Designing a minibinder for a DUF86 domain-containing protein

The target, a DUF86 domain-containing protein: MSSEGLQGYLDRMHEAASDVSKFIEGMEKDAFLKDVIMQRAIGMSLLMVGEVATRIIEVYPEFVEEHSELQWRQIRGMRNRIAHGYFDIDLGLVWDTAKKAIPDLLDKLYLIRHWQAEGE

The 65-residue starting binder: SIDFENMTPEELEKLLDEAFEAYMKALEDDDDDDDDDDDKKKKKAALQILLYSAFDQLMYLRARA

The site is a mostly helical surface. The target's Phe23, Ile37, Met38, Ala41, Met44 and Leu47 offer nonpolar contact, its Asp35, Arg40, Glu51 and Arg79 supply charge, and a loop carries its Tyr86 and Phe87. The binder meets this surface with two helices. Every structure and binding outcome here comes from prediction, with nothing measured. Each variant is made from the baseline, the best design so far, and compared with it.

1. Problem: What does M24A+F55H do to the starting design? Solution: It is predicted to bind worse. In helix 1, binder Met24 rests against target Leu47, Ala83 and Tyr86; in helix 2, binder Phe55 covers target Phe23, Ile37, Arg40 and Ala41. The variant has no reliable pose. Both replacements offer less nonpolar surface, but neither can be blamed individually.

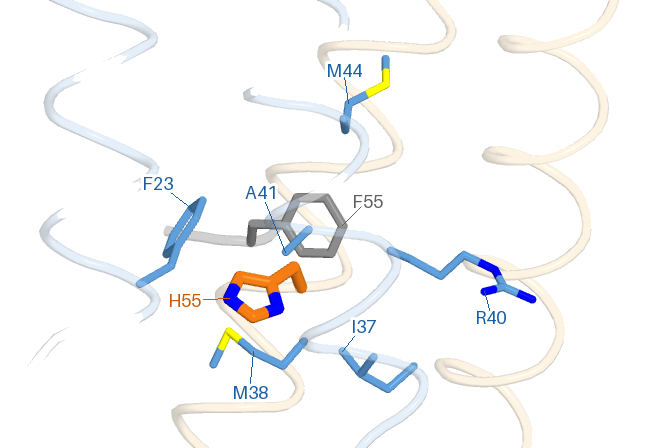
F55H is shown with the old side chain in gray, the new in orange, and target Phe23, Ile37, Met38, Arg40, Ala41 and Met44 in blue. Each close-up shows one of several predicted models, with close polar atoms joined by dashes; a bond that most other predictions lack is treated as absent in the text.

2. Problem: How does L27M in helix 1 fare? Solution: Predicted affinity decreases. Binder Leu27 leans on target Leu47, while the methionine variant cannot be placed with confidence. A compact, branched side chain may suit this spot better than a flexible one.

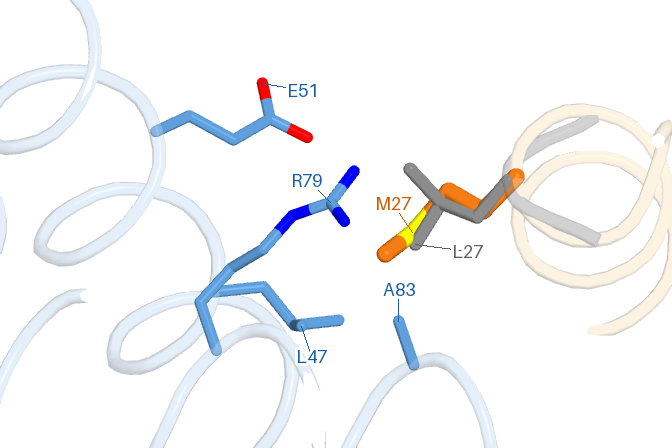
L27M, overlaid on the baseline pose, is shown with target Leu47, Glu51, Arg79 and Ala83.

3. Problem: What happens with M24I? Solution: Predicted binding is about the same, and the baseline stays. Isoleucine remains hydrophobic, so it might substitute for methionine against target Leu47, Ala83 and Tyr86, but the pose is too uncertain to confirm that.

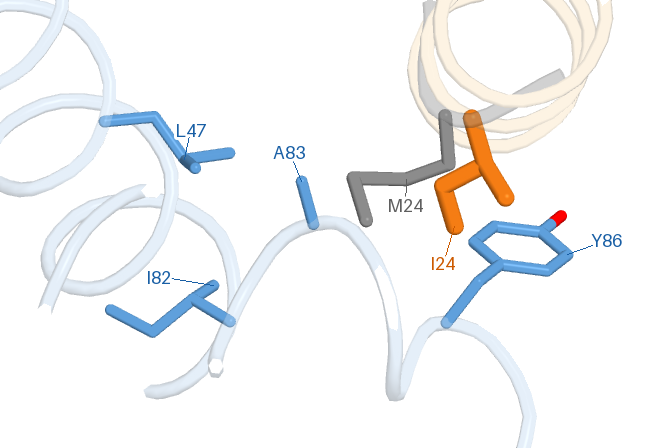
M24I, superimposed on the baseline pose, is shown with target Leu47, Ile82, Ala83 and Tyr86.

4. Problem: What does F20W in helix 1 do? Solution: The variant is a better predicted binder and becomes the baseline. Binder Phe20 lies against target Arg40; tryptophan keeps that contact and reaches target Met44 and Ile89, so its larger ring probably buries more nonpolar surface. Binder Asp30 also gains a salt bridge with target Arg79.

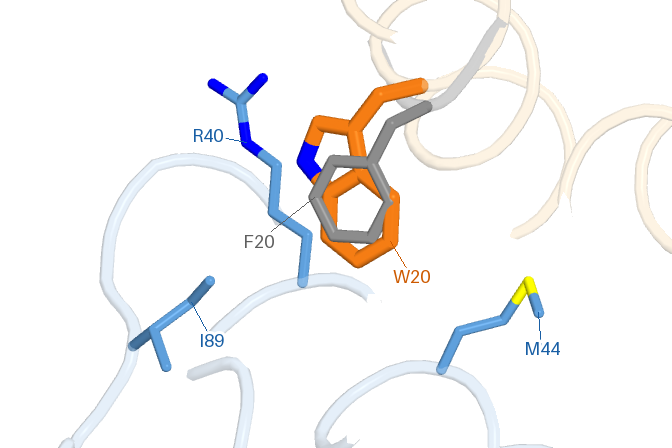
F20W is shown with target Arg40, Met44 and Ile89.

5. Problem: How does W20I compare? Solution: It is predicted to bind far worse. No dependable pose remains. Isoleucine is hydrophobic but short, and probably cannot span target Arg40, Met44 and Ile89 as the flat indole ring does.

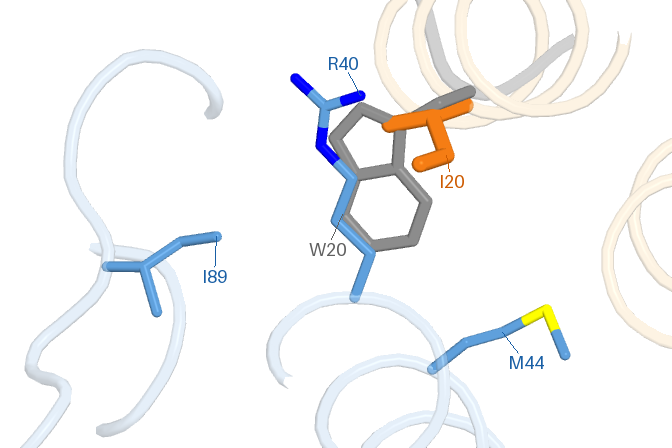
W20I, placed on the baseline pose, is shown with target Arg40, Met44 and Ile89.

6. Problem: What follows from L16M+Q48R? Solution: Predicted affinity increases greatly, and both mutations join Trp20 in the baseline. In helix 1, binder Met16 keeps leucine's contact with target Ile37. In helix 2, binder Arg48 exchanges glutamine's hydrogen bond to target Glu51 for contact with target Met44 and Met48, plausibly through its long aliphatic stem. Binder Tyr52 leaves target Asp19 and hydrogen-bonds to the backbone of target Ser45. Binder Tyr23 bonds to target Glu51, binder Trp20 reaches target Gly43, and binder Lys44 no longer sits near the like charge of target Arg79. The credit cannot be divided between the mutations.

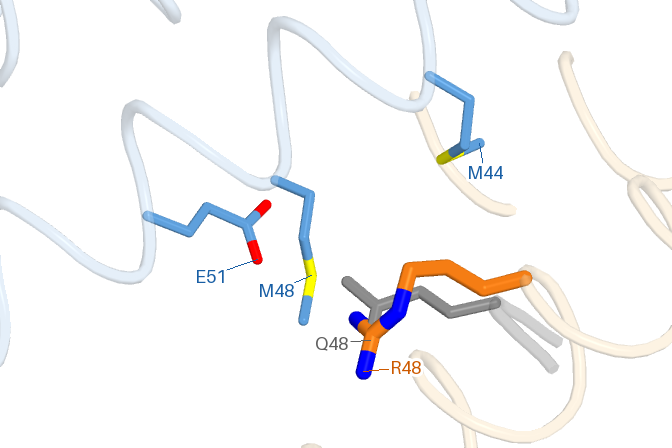
Q48R is shown with target Met44, Met48 and Glu51.

7. Problem: What is the effect of R48L? Solution: The variant is a much poorer predicted binder. Leucine still touches target Met44 and Met48, but binder Tyr52 loses its contacts with target Phe23, Met44 and Ser45, and binder Lys44 again approaches target Arg79. Hydrophobic contact alone seems insufficient; arginine's length or charge may help seat helix 2.

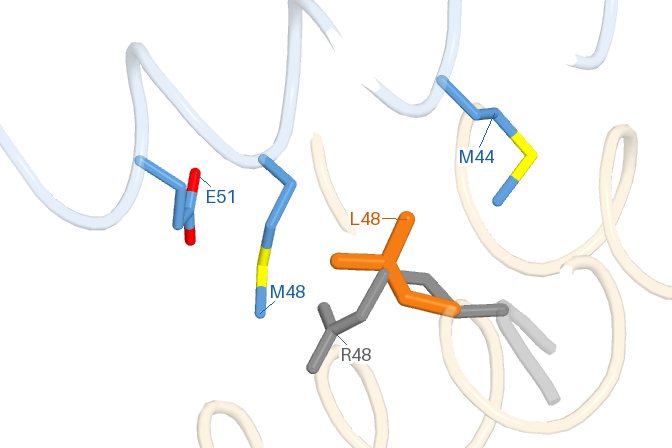
R48L is shown with target Met44, Met48 and Glu51.

8. Problem: How does W20I fare on the present baseline? Solution: Predicted affinity again decreases sharply. Binder Trp20 now lies across target Arg40, Gly43, Met44 and Leu47, whereas the isoleucine variant has no trustworthy placement. A broad ring probably suits the room left by the target's glycine.

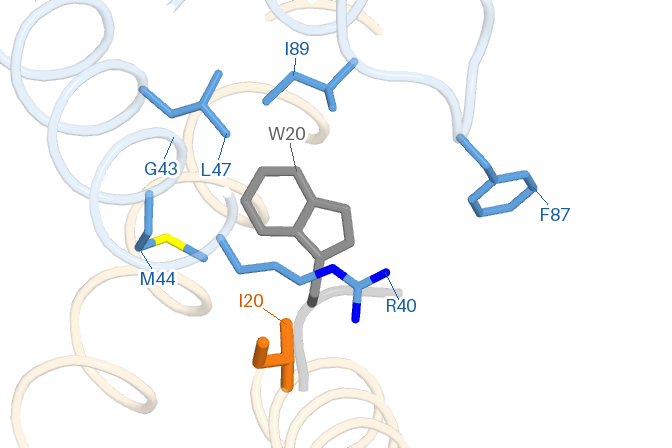
W20I, overlaid on the baseline pose, is shown with target Arg40, Gly43, Met44, Leu47, Phe87 and Ile89.

9. Problem: What does L51E+A54V in helix 2 do? Solution: It is predicted to bind much worse. Binder Leu51 sits against target Met44, while binder Ala54 has no steady target contact. The new pose is uncertain. Burying a charge beside methionine could be costly, and valine favors helices less than alanine, so either mutation may contribute.

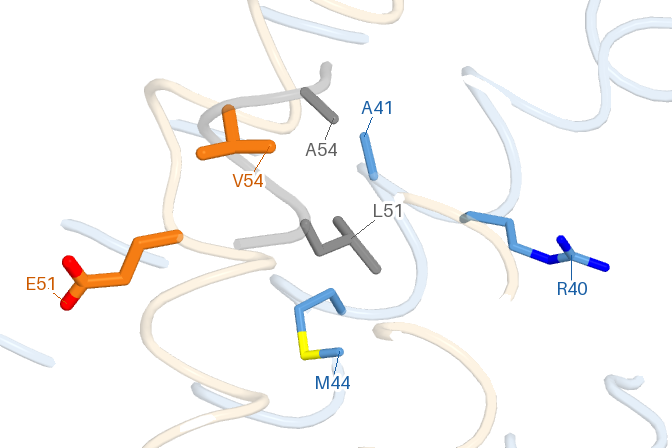
L51E+A54V, superimposed on the baseline pose, is shown with target Arg40, Ala41 and Met44.

10. Problem: What comes of K44E+L58F, both in helix 2? Solution: Predicted affinity decreases steeply. Binder Lys44 forms a salt bridge with target Glu51, and binder Leu58 touches target Ile37. The variant cannot be reliably positioned. Glutamate could turn attraction into repulsion and phenylalanine adds bulk, but this pair does not separate the effects.

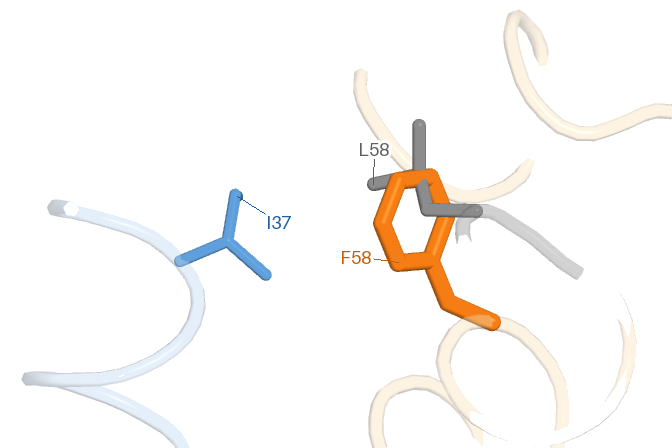
L58F is shown with target Ile37.

11. Problem: What happens with A19G in helix 1? Solution: The variant is a far poorer predicted binder. Neither residue steadily touches the target, yet binder Trp20 loses target Gly43, and binder Tyr23 loses target Leu47 and its bond to target Glu51. Glycine may loosen the helix that presents these aromatic side chains.

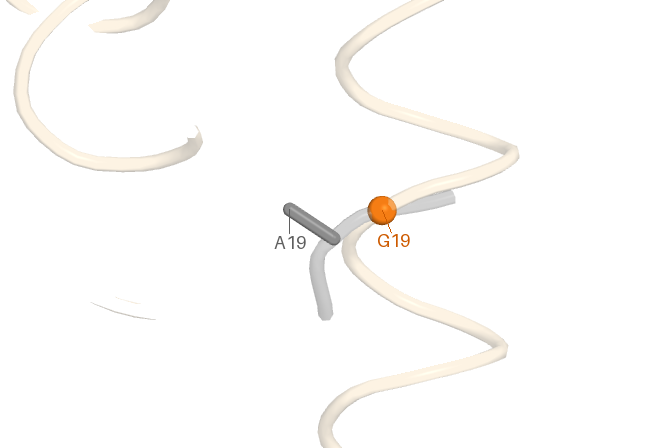
A19G is shown, with no target residue near enough to draw.

12. Problem: How does R48Q+F55T compare? Solution: It is predicted to bind far worse. Binder Gln48 keeps target Met44 but loses Met48. Binder Phe55 covers target Phe23, Ile37, Met38 and Ala41, of which threonine retains only Ala41. The bridge from binder Asp30 to target Arg79 and the bond from binder Tyr52 to the target Ser45 backbone also disappear. Both smaller side chains probably leave nonpolar surface uncovered, though their shares are unknown.

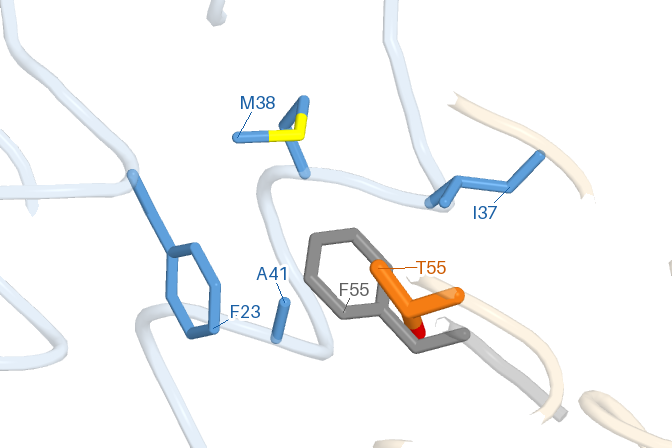
F55T is shown with target Phe23, Ile37, Met38 and Ala41.

13. Problem: What does K25M in helix 1 do? Solution: Predicted affinity decreases. Binder Lys25 has no lasting target contact, whereas methionine reaches target Phe87. However, binder Asp30 now lies near target Glu51, and repulsion between these acids may outweigh the added contact.

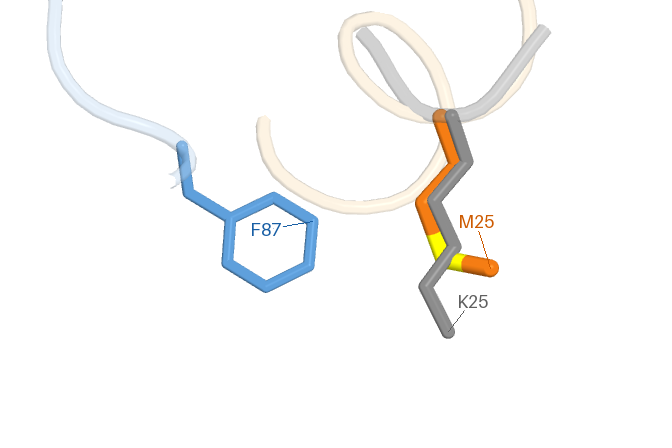
K25M is shown with target Phe87.

14. Problem: What is the effect of Y23W in helix 1? Solution: The variant is predicted to bind much worse. Binder Tyr23 rests on target Met44 and Leu47 and hydrogen-bonds to target Glu51. Tryptophan keeps the nonpolar contacts and adds target Met48, but loses the bond. Tyrosine's well-placed hydroxyl appears to matter more than extra ring surface.

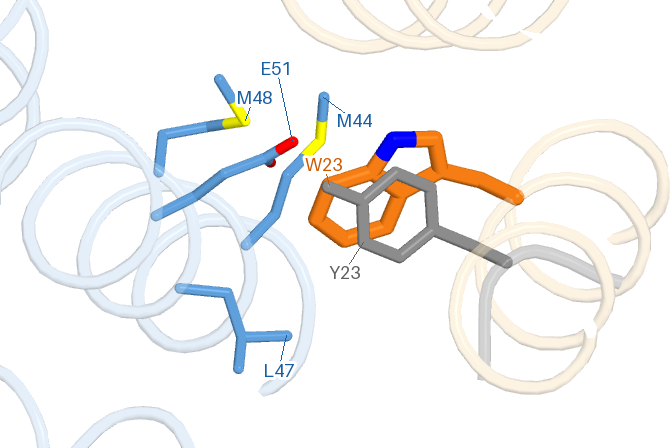
Y23W is shown with target Met44, Leu47, Met48 and Glu51.

15. Problem: How does L58F fare alone? Solution: Predicted affinity decreases greatly. Phenylalanine touches target Ile37 as leucine does, but other contacts shift. Binder Phe55 gains target Arg40 and Met44, and binder Met59 gains target Phe23. Meanwhile binder Glu13 loses target Ile37, binder Trp20 loses target Gly43, and binder Tyr23 loses its bond to target Glu51. The ring may wedge helix 1 out of position. Since L58F suffices for a large predicted loss, variant 10 says little about K44E.

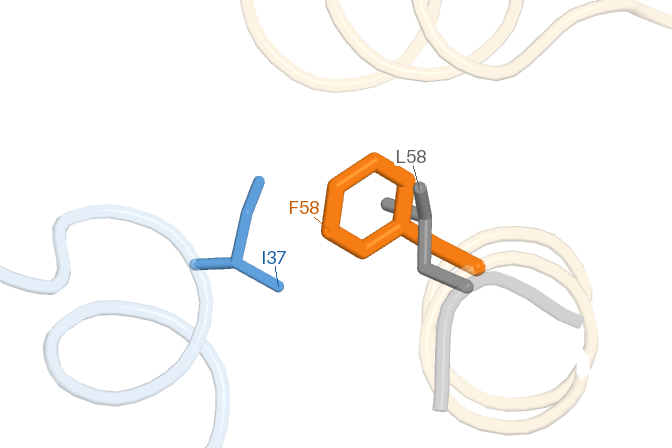
L58F is shown beside target Ile37.

16. Problem: What follows from E21Y in helix 1? Solution: The variant is a much poorer predicted binder. Binder Glu21 only grazes target Phe87, while tyrosine settles against the loop's Tyr86 and Phe87. These added contacts do not explain the loss.

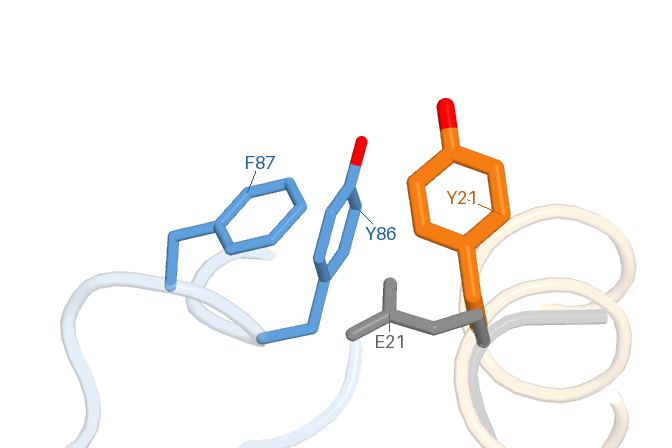
E21Y is shown with target Tyr86 and Phe87.

17. Problem: What does Y23H+R48H do? Solution: It is predicted to bind far worse, and no convincing pose emerges. Histidine is shorter than either original residue, so it may miss binder Tyr23's bond to target Glu51 and binder Arg48's contact with target Met44 and Met48. Neither mutation is tested alone.

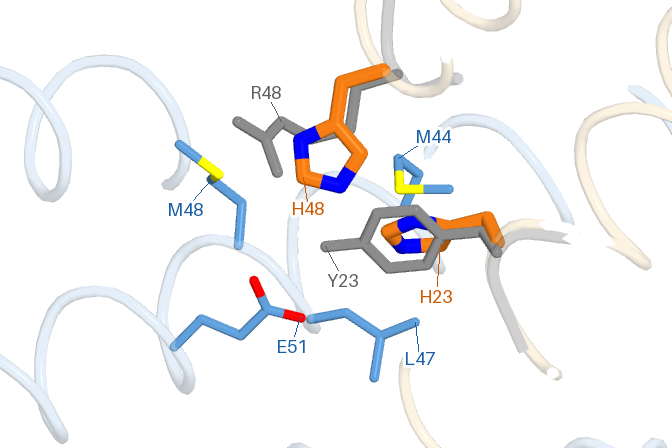
Y23H+R48H, placed on the baseline pose, is shown with target Met44, Leu47, Met48 and Glu51.

The best design overall is variant 6, which carries L16M+F20W+Q48R. It is predicted to bind far better than the start, and its interface is modelled with confidence.

Final sequence: SIDFENMTPEELEKLMDEAWEAYMKALEDDDDDDDDDDDKKKKKAALRILLYSAFDQLMYLRARA

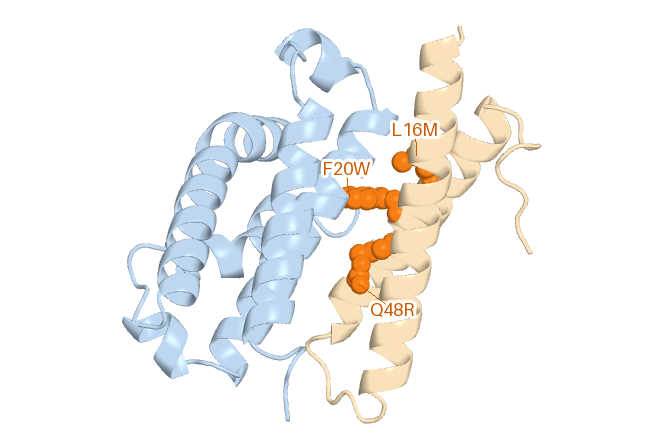
The final complex shows the target in pale blue, the binder in pale orange, and side chains that differ from the start as orange spheres.

For this target, the predictions favor close coverage of the nonpolar surface around its Met44, with polar anchors alongside. The best-supported binder choices are a broad tryptophan at 20 over target Arg40, Gly43, Met44 and Leu47; tyrosine at 23, bonded to target Glu51; and a long, charged arginine at 48 along target Met44 and Met48. Leucine is favored at binder positions 27 and 58, and helix-supporting alanine at 19.

The final model also relies on binder Met16, Met24, Leu51, Tyr52, Phe55 and Met59 for nonpolar contact. Salt bridges join binder Asp17, Asp30, Lys44 and Arg62 to target Arg40, Arg79, Glu51 and Asp35, respectively. The individual worth of these residues is less certain.

The predictions argue against isoleucine at binder position 20, leucine at 48, glycine at 19, and larger side chains at 23 or 58. They also disfavor reaching for the target's Tyr86 and Phe87 loop with tyrosine at 21 or methionine at 25, where added contact comes with weaker predicted binding.